Minibinder variants against cell division protein ZapB

The binder covers a long, largely hydrophobic surface, edged with polar and charged side chains, on the helices of cell division protein ZapB from unclassified Elusimicrobiota. It is a 92-residue minibinder that meets this surface mainly through its first two helices.

Target sequence: MHTKIKRLEELVNNSIAIVKKLEEENAVLKQQVEALAADRQKIVKGSAAARELAEFKSKVRQKLSRIAARIDKAITLQDTLFPEDLDDRQ

Starting binder sequence: KNNKKLKKIIDKIKFLIIKELISLIQQLSSIIKALGKNLDEEQKEQIETIFAKIAIGLAVARKIPGEDSDELLDTAESAAASTKATYEALAA

Computed backbone of the complex, before any changes:
């Protein structure tokens, strides 16, 4: 009983730290996404060079990859916190 | 003993995970709108993969034991569906 409670507390503390890091990374990513929208508007208004469009698309690719990874981390966090194999029946 | 405190912490973590997923859905929506009709095949593949992951993430989050969060999850699912509809209109 106490060993399972201590293990659960440790998992919760680690998960809180992961969630806080995810929130910080999410805030940074949100700022970068907002900057992307501004960059897209700037390209549309000016004479667009092929180099500027390629750079924009590269930034989009990176941010989409980061979003996918962040969702994976959120799913993994739930598996870490609430593994189906660890029933608290005892 | 500390079961009530632990339940409270678990409930907080559940809401934080759901709010994180909502924020990521919103960021995806902003990227899709910024791309507009200039979606290439690589971007379409990335975006469709992300929609699949969002569906899994929300389904998994709904199974987390704890306080009722169906209203927040329904909001997240609605935001994902709206984002997907916007994407499909632009990708067509």
């Amino acid at each position: 009983m106490h060993t399972k409670i201590k293990r659960l507390e440790e998992l919760v503390n680690n998960s809180i730290a992961i969630v806080k890091k995810l929130e910080e990374e999410n805030a940074v990513l949100k700022q970068q996404v907002e900057a992307l929208a501004a960059d897209r508007q700037k390209i549309v208004k000016g004479s667009a060079a092929a180099r500027e469009l390629a750079e924009f698309k590269s930034k989009v690719r990176q941010k989409l990859s980061r979003i996918a990874a962040r969702i994976d981390k959120a799913i993994t966090l739930q598996d870490t916190l609430f593994p189906e194999d660890l029933d608290d029946r005892q | 003993k500390n079961n009530k405190k632990l339940k409270k912490i678990i409930d907080k973590i559940k809401f934080l995970i759901i709010k994180e997923l909502i924020s990521l859905i919103q960021q995806l929506s902003s990227i899709i709108k910024a791309l507009g009709k200039n979606l290439d095949e690589e971007q379409k593949e990335q975006i469709e993969t992300i929609f699949a992951k969002i569906a899994i993430g929300l389904a998994v989050a709904r199974k987390i034991p704890g306080e009722d969060s169906d209203e927040l999850l329904d909001t997240a699912e609605s935001a994902a569906a709206s984002t997907k509809a916007t994407y499909e209109a632009l990708a067509a």

Binder helix 1 runs along the target from L8 to R40 and also reaches the target stretch from V60 to F82, where binder helix 2 lies. All structures and changes in binding described here are computed, not measured. Each variant is made from the best design so far and compared with it. Mutations always refer to the binder, and target residues are marked as such.

Variant 1. L35V/I54V shortens two hydrophobic side chains: L35 in helix 1 rests on target V60, and I54 in helix 2 on target I71. Once the pair is introduced, the binder is predicted to be neither tighter nor weaker. V35 touches target F56 and V60, V54 only grazes target I71, and binder Q43 picks up target V60. Small gains and losses may cancel, and the starting design stays.

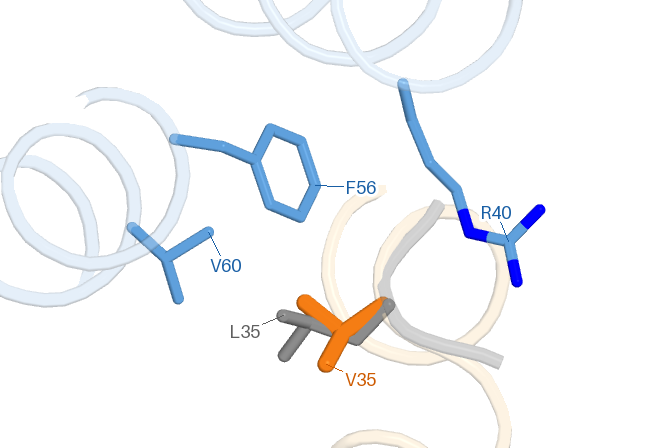
Close-up of L35V with target R40, F56 and V60, showing the old side chain in gray, the new one in orange and target residues in blue. Here and below, any dashes link polar atoms that lie close in one sampled model; the text goes by what most predictions agree on, which may be fewer bonds.

Variant 2. V60K puts a long, positive side chain in helix 2, where the binder's valine lies against target Q78. Carrying V60K, the binder is predicted to be far stronger than the best design so far. K60 lies along target I75 and forms a salt bridge with target D79. Elsewhere, binder G57 gains a backbone hydrogen bond to target Q78, while binder E20 loses its hydrogen bond to target N26. Lysine probably suits this spot because its carbon chain covers a hydrophobic residue while its tip reaches an acid. V60K is carried forward.

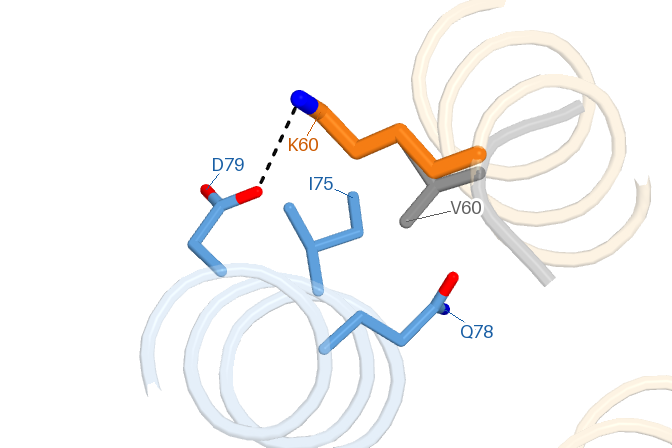
Close-up of V60K with target I75, Q78 and D79.

Variant 3. I9R/I50Y changes I9 in helix 1, which touches target V12 and I16, and I50 in helix 2, which sits among target L64, I67 and A68. If we introduce both, what we see in the prediction is far looser binding. The binder cannot be placed reliably, so no new contacts can be described. A charge on one hydrophobic patch and a bulky ring on another could each be responsible. The pair is dropped.

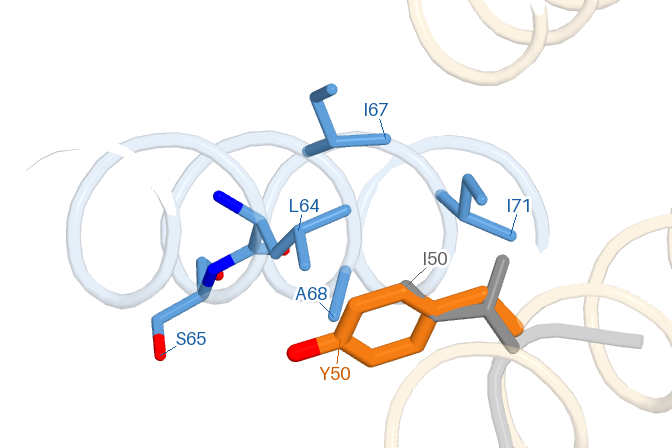
Close-up of I50Y with target L64, S65, I67, A68 and I71.

Variant 4. A34Y adds a ring in helix 1, where the alanine makes a backbone hydrogen bond to target R40. Once A34Y is introduced, modelled binding becomes neither tighter nor weaker. Y34 leans on target V33 and A37, and the hydrogen bond is gone. This looks like an even trade, and the alanine stays.

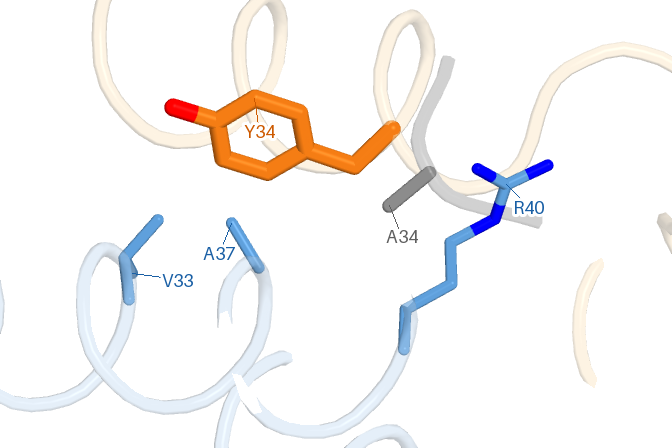
Close-up of A34Y with target V33, A37 and R40.

Variant 5. I13F/E42F replaces I13 in helix 1, which touches target L81, and E42 in helix 2, which forms a salt bridge with target R61. Carrying both, the binder is expected to be no different from the best design so far. F13 spreads over target S15, I16, V19, L77, Q78, L81 and F82, and F42 lies against target R61. Binder L6, I9 and I10 gain contacts, while binder I17 leaves target L77. The added packing may only offset what is lost, and neither mutation is kept.

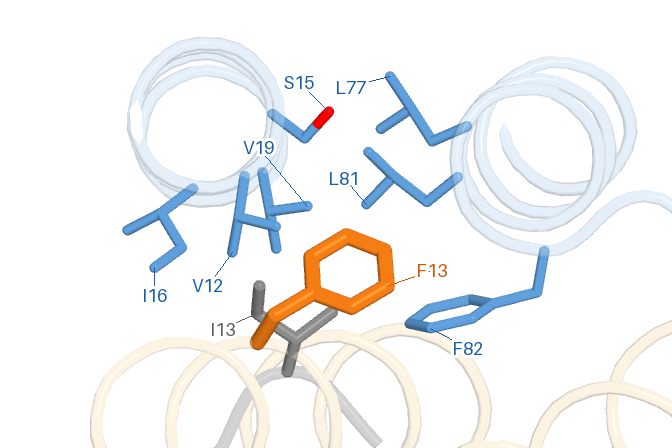
Close-up of I13F with target V12, S15, I16, V19, L77, L81 and F82.

Variant 6. I50V/K53I alters adjacent turns of helix 2. I50 contacts target L64, I67 and A68, while K53 crosses target A68 and I71 to pair with target D72. If we introduce these mutations, computed binding is far looser. The binder shifts, with V50 now on target F56, K57 and V60, and I53 on target V60, R61 and L64. Reduced packing, the missing salt bridge or both may let the helix slip out of register. The variant is set aside.

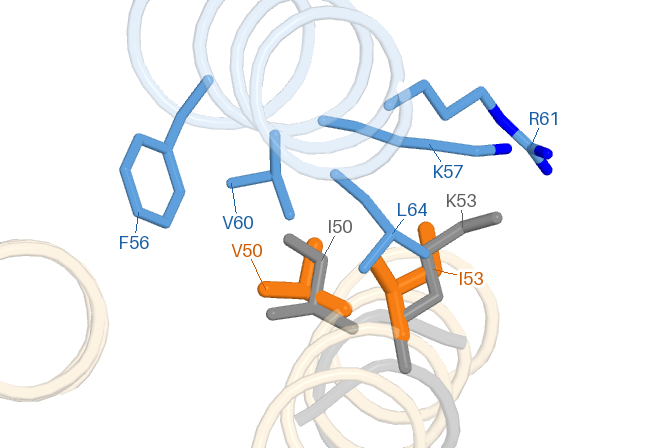
Close-up of I50V/K53I with target F56, K57, V60, R61 and L64, the previous binder overlaid on the variant's pose.

Variant 7. I31D/K63I changes I31 in helix 1, which touches target V33 and L64, and binder K63 in helix 2, which pairs with target E84. Once both are introduced, predicted affinity stays about the same. D31 sits against target V60 and target K63, and I63 has no lasting contact. Binder I13, Q27 and N38 gain contacts, while binder P65 leaves target F82. The nearby target lysine may make an acid tolerable here. Neither mutation is kept.

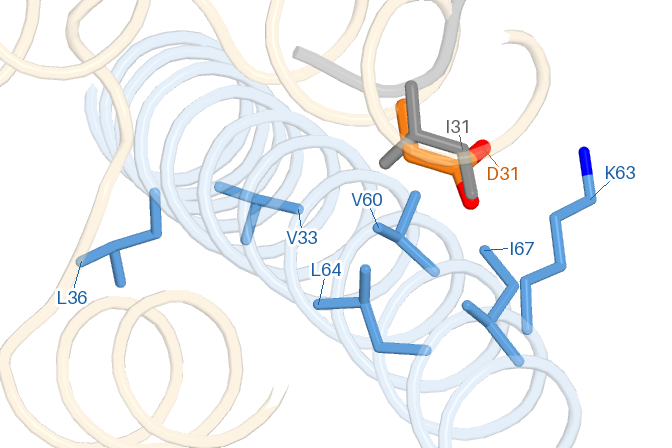
Close-up of I31D with target V33, L36, V60, K63, L64 and I67.

Variant 8. I9K places a charge in helix 1, where the isoleucine covers target V12 and I16. Carrying I9K, the binder is predicted to be weaker than the best design so far. K9 finds no stable partner on the target. This patch probably needs a hydrophobic side chain, which also fits the result with arginine in variant 3. I9 stays.

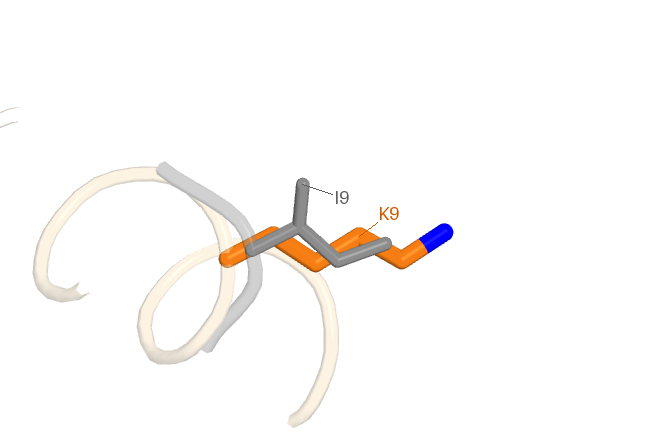
Close-up of I9K, the previous binder overlaid on the variant's pose, with no target residue near enough to draw.

Variant 9. K1S/I22F changes the binder's first residue and a position in helix 1, neither of which is in steady contact with the target. If we introduce the pair, what we see is tighter predicted binding. S1 and F22 make no lasting contact either, although binder I13 now also touches target V12 and F82. The effect may be indirect, but the contacts do not show how it arises or which mutation matters. Both are carried forward alongside V60K.

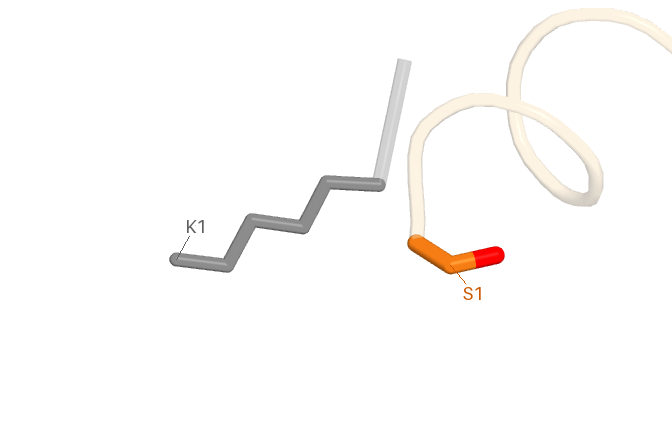
Close-up of K1S, with no target residue near enough to draw.

Variant 10. I9K/E42T replaces I9, now resting on target V12, and E42, the partner of target R61. Once the pair is introduced, the binder is predicted to become far weaker. Neither new side chain holds on to the target, and the binder sits differently. The drop is larger than for I9K alone, so E42T may add to it, though the parent design also differs. The pair is discarded.

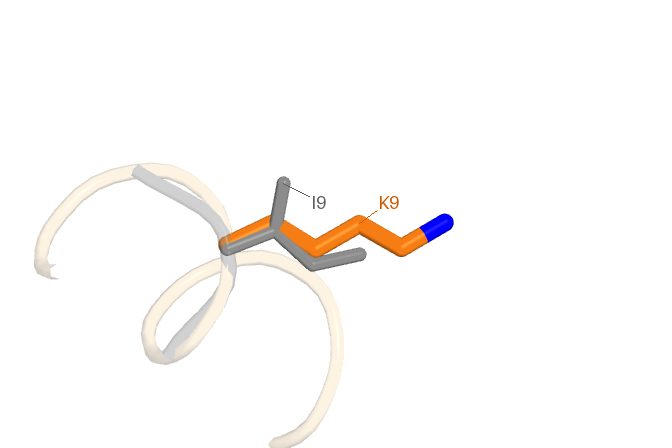
Close-up of I9K, with the previous binder superimposed on this variant's pose and no target residue within drawing range.

Variant 11. L24R/E42S changes L24 in helix 1, which lies on target I67, R70 and I71, and again removes the acid facing target R61. Carrying both, the binder is expected to bind about as well as the best design so far. R24 keeps the same neighbors despite the like charge of target R70, and S42 makes no lasting contact. Binder L21 settles onto target I71, while binder S23 loses its hydrogen bond to target N26. Arginine's carbon chain probably stands in for leucine, and the E42 salt bridge appears dispensable here. The variant is not kept.

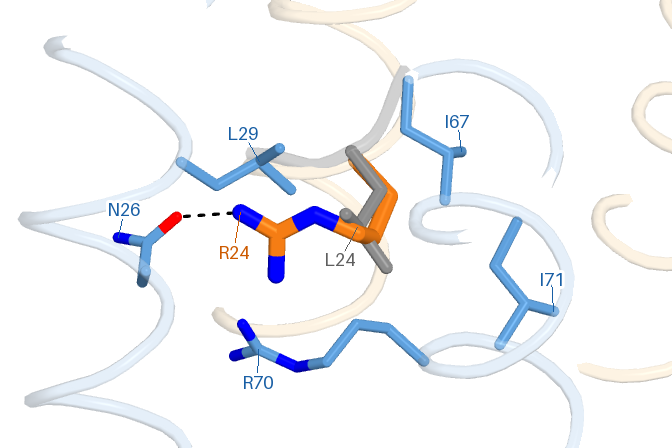
Close-up of L24R with target N26, L29, I67, R70 and I71.

Variant 12. L21S/Q27M alters helix 1, where L21 brushes target I71, A74 and Q78, and Q27 hydrogen-bonds to target N26 while lying on target L29 and K30. If we introduce both, modelled binding is far looser. S21 loses touch with the target, and M27 contacts target N26, L29, K30 and V33 without the hydrogen bond. Binder S23 also loses its bond to target N26, and binder E20 gives up its salt bridge to target R70 and approaches the like-charged target E23. Disruption of this polar network is a plausible cause, though neither mutation is isolated. Both are dropped.

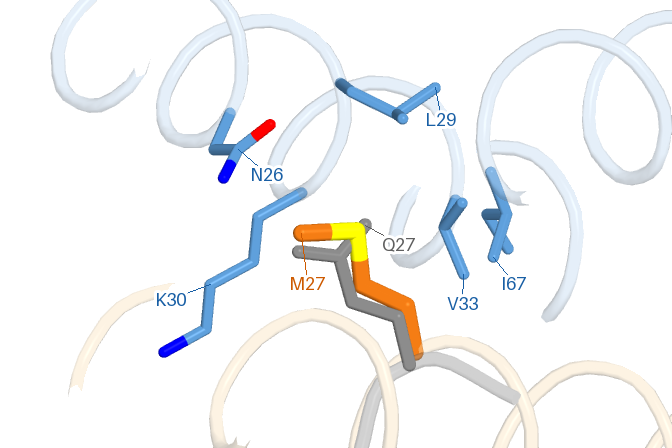
Close-up of Q27M with target N26, L29, K30, V33 and I67.

Variant 13. I54L reshapes a helix 2 side chain that touches target I71. Once I54L is introduced, computed binding is neither tighter nor weaker. L54 touches the same residue, suggesting, along with the valine in variant 1, that exact aliphatic shape matters little here. I54 stays.

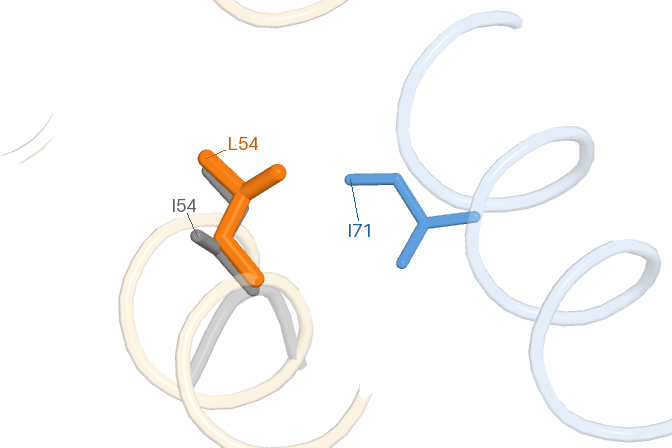
Close-up of I54L with target I71.

Variant 14. E42T/Q46E changes two residues early in helix 2. E42 pairs with target R61, while Q46 lies against target R61 and L64 and hydrogen-bonds to target S65 and the backbone of target R61. Carrying both mutations, the binder is predicted to be far weaker than the best design so far. It adopts another pose, with T42 free of steady contacts and E46 in a salt bridge with target K57. Glutamate lacks glutamine's hydrogen-bond donor, which may explain the shift, but E42T could contribute. Neither is kept.

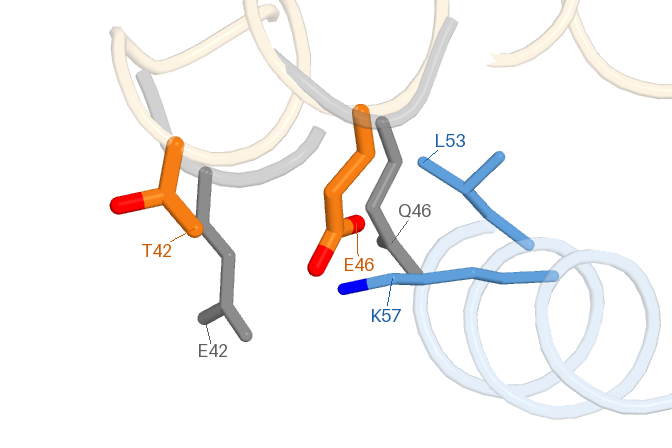
Close-up of E42T/Q46E with target L53 and K57, the previous binder overlaid on the variant's pose.

Variant 15. L39M lies in the loop between helices 1 and 2, where the leucine has no regular contact with the target. If we introduce L39M, what we see is looser predicted binding. M39 has no such contact either, yet the binder's placement changes. The contacts do not explain this; the leucine may help set the shape of the loop. L39 stays.

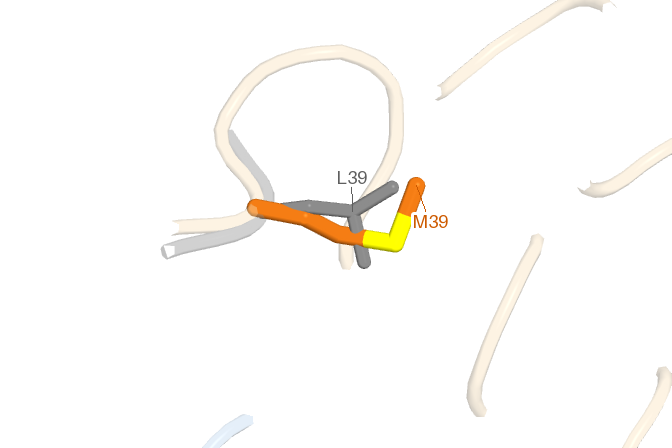
Close-up of L39M, the previous binder overlaid on the variant's pose, with no target residue close enough to show.

Variant 16. L35M/I50L makes two hydrophobic swaps, at L35, which rests on target F56 and V60, and at I50, which meets target L64, I67 and A68. Once they are introduced, the binder is predicted to become far weaker. No dependable pose emerges. Every variant that changes I50 fares much worse, hinting at a need for its particular shape, but each carries a second mutation. The pair is dropped.

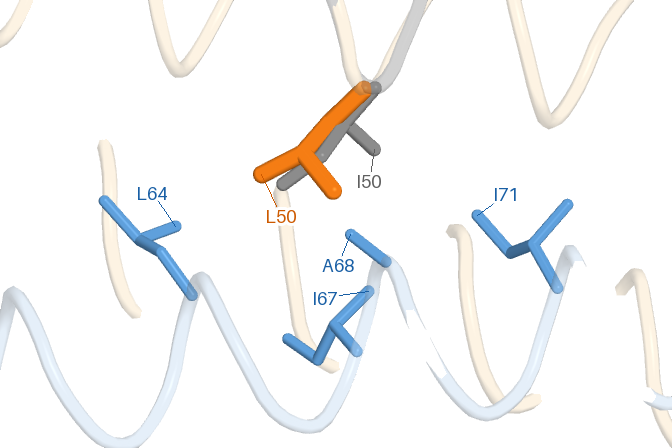
Close-up of I50L with target L64, I67, A68 and I71, the variant overlaid on the earlier design's pose.

The best design overall is variant 9, which carries K1S/I22F/V60K and is predicted to bind far more tightly than the start, with a confidently modelled interface.

Final binder sequence: SNNKKLKKIIDKIKFLIIKELFSLIQQLSSIIKALGKNLDEEQKEQIETIFAKIAIGLAKARKIPGEDSDELLDTAESAAASTKATYEALAA

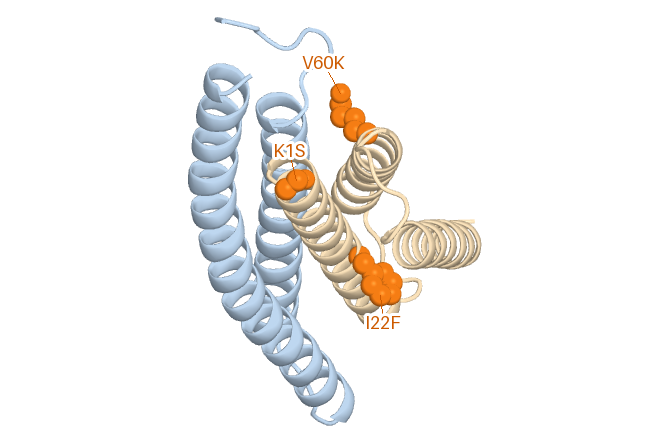
The whole final complex, with the target in pale blue, the binder in pale orange and the K1S/I22F/V60K side chains as orange spheres.

Against this target, the predictions favor a hydrophobic face on two helices, with polar partners along its edges. Binder I9 should stay hydrophobic against target V12, and isoleucine is the safest choice at binder position 50, among target L64, I67 and A68. The clearest gain is lysine at binder position 60, covering target I75 and pairing with target D79. Paired mutations suggest preserving binder Q27 at target N26, binder Q46 at target R61 and S65, and binder K53 at target D72, along with binder L21. Away from the interface, the predictions favor binder L39, and S1 and F22 together.

Binder positions 13, 24, 31, 34, 54 and 63 accept the substitutions tried without predicted gain, so extra contacts alone are not enough. Results at binder positions 35 and 42 vary with the substitution and its partner. The changes to avoid are a positive charge at binder position 9 and, with less certainty, reshaping position 50 or removing the hydrogen bonds and salt bridge made by positions 27, 46 and 53.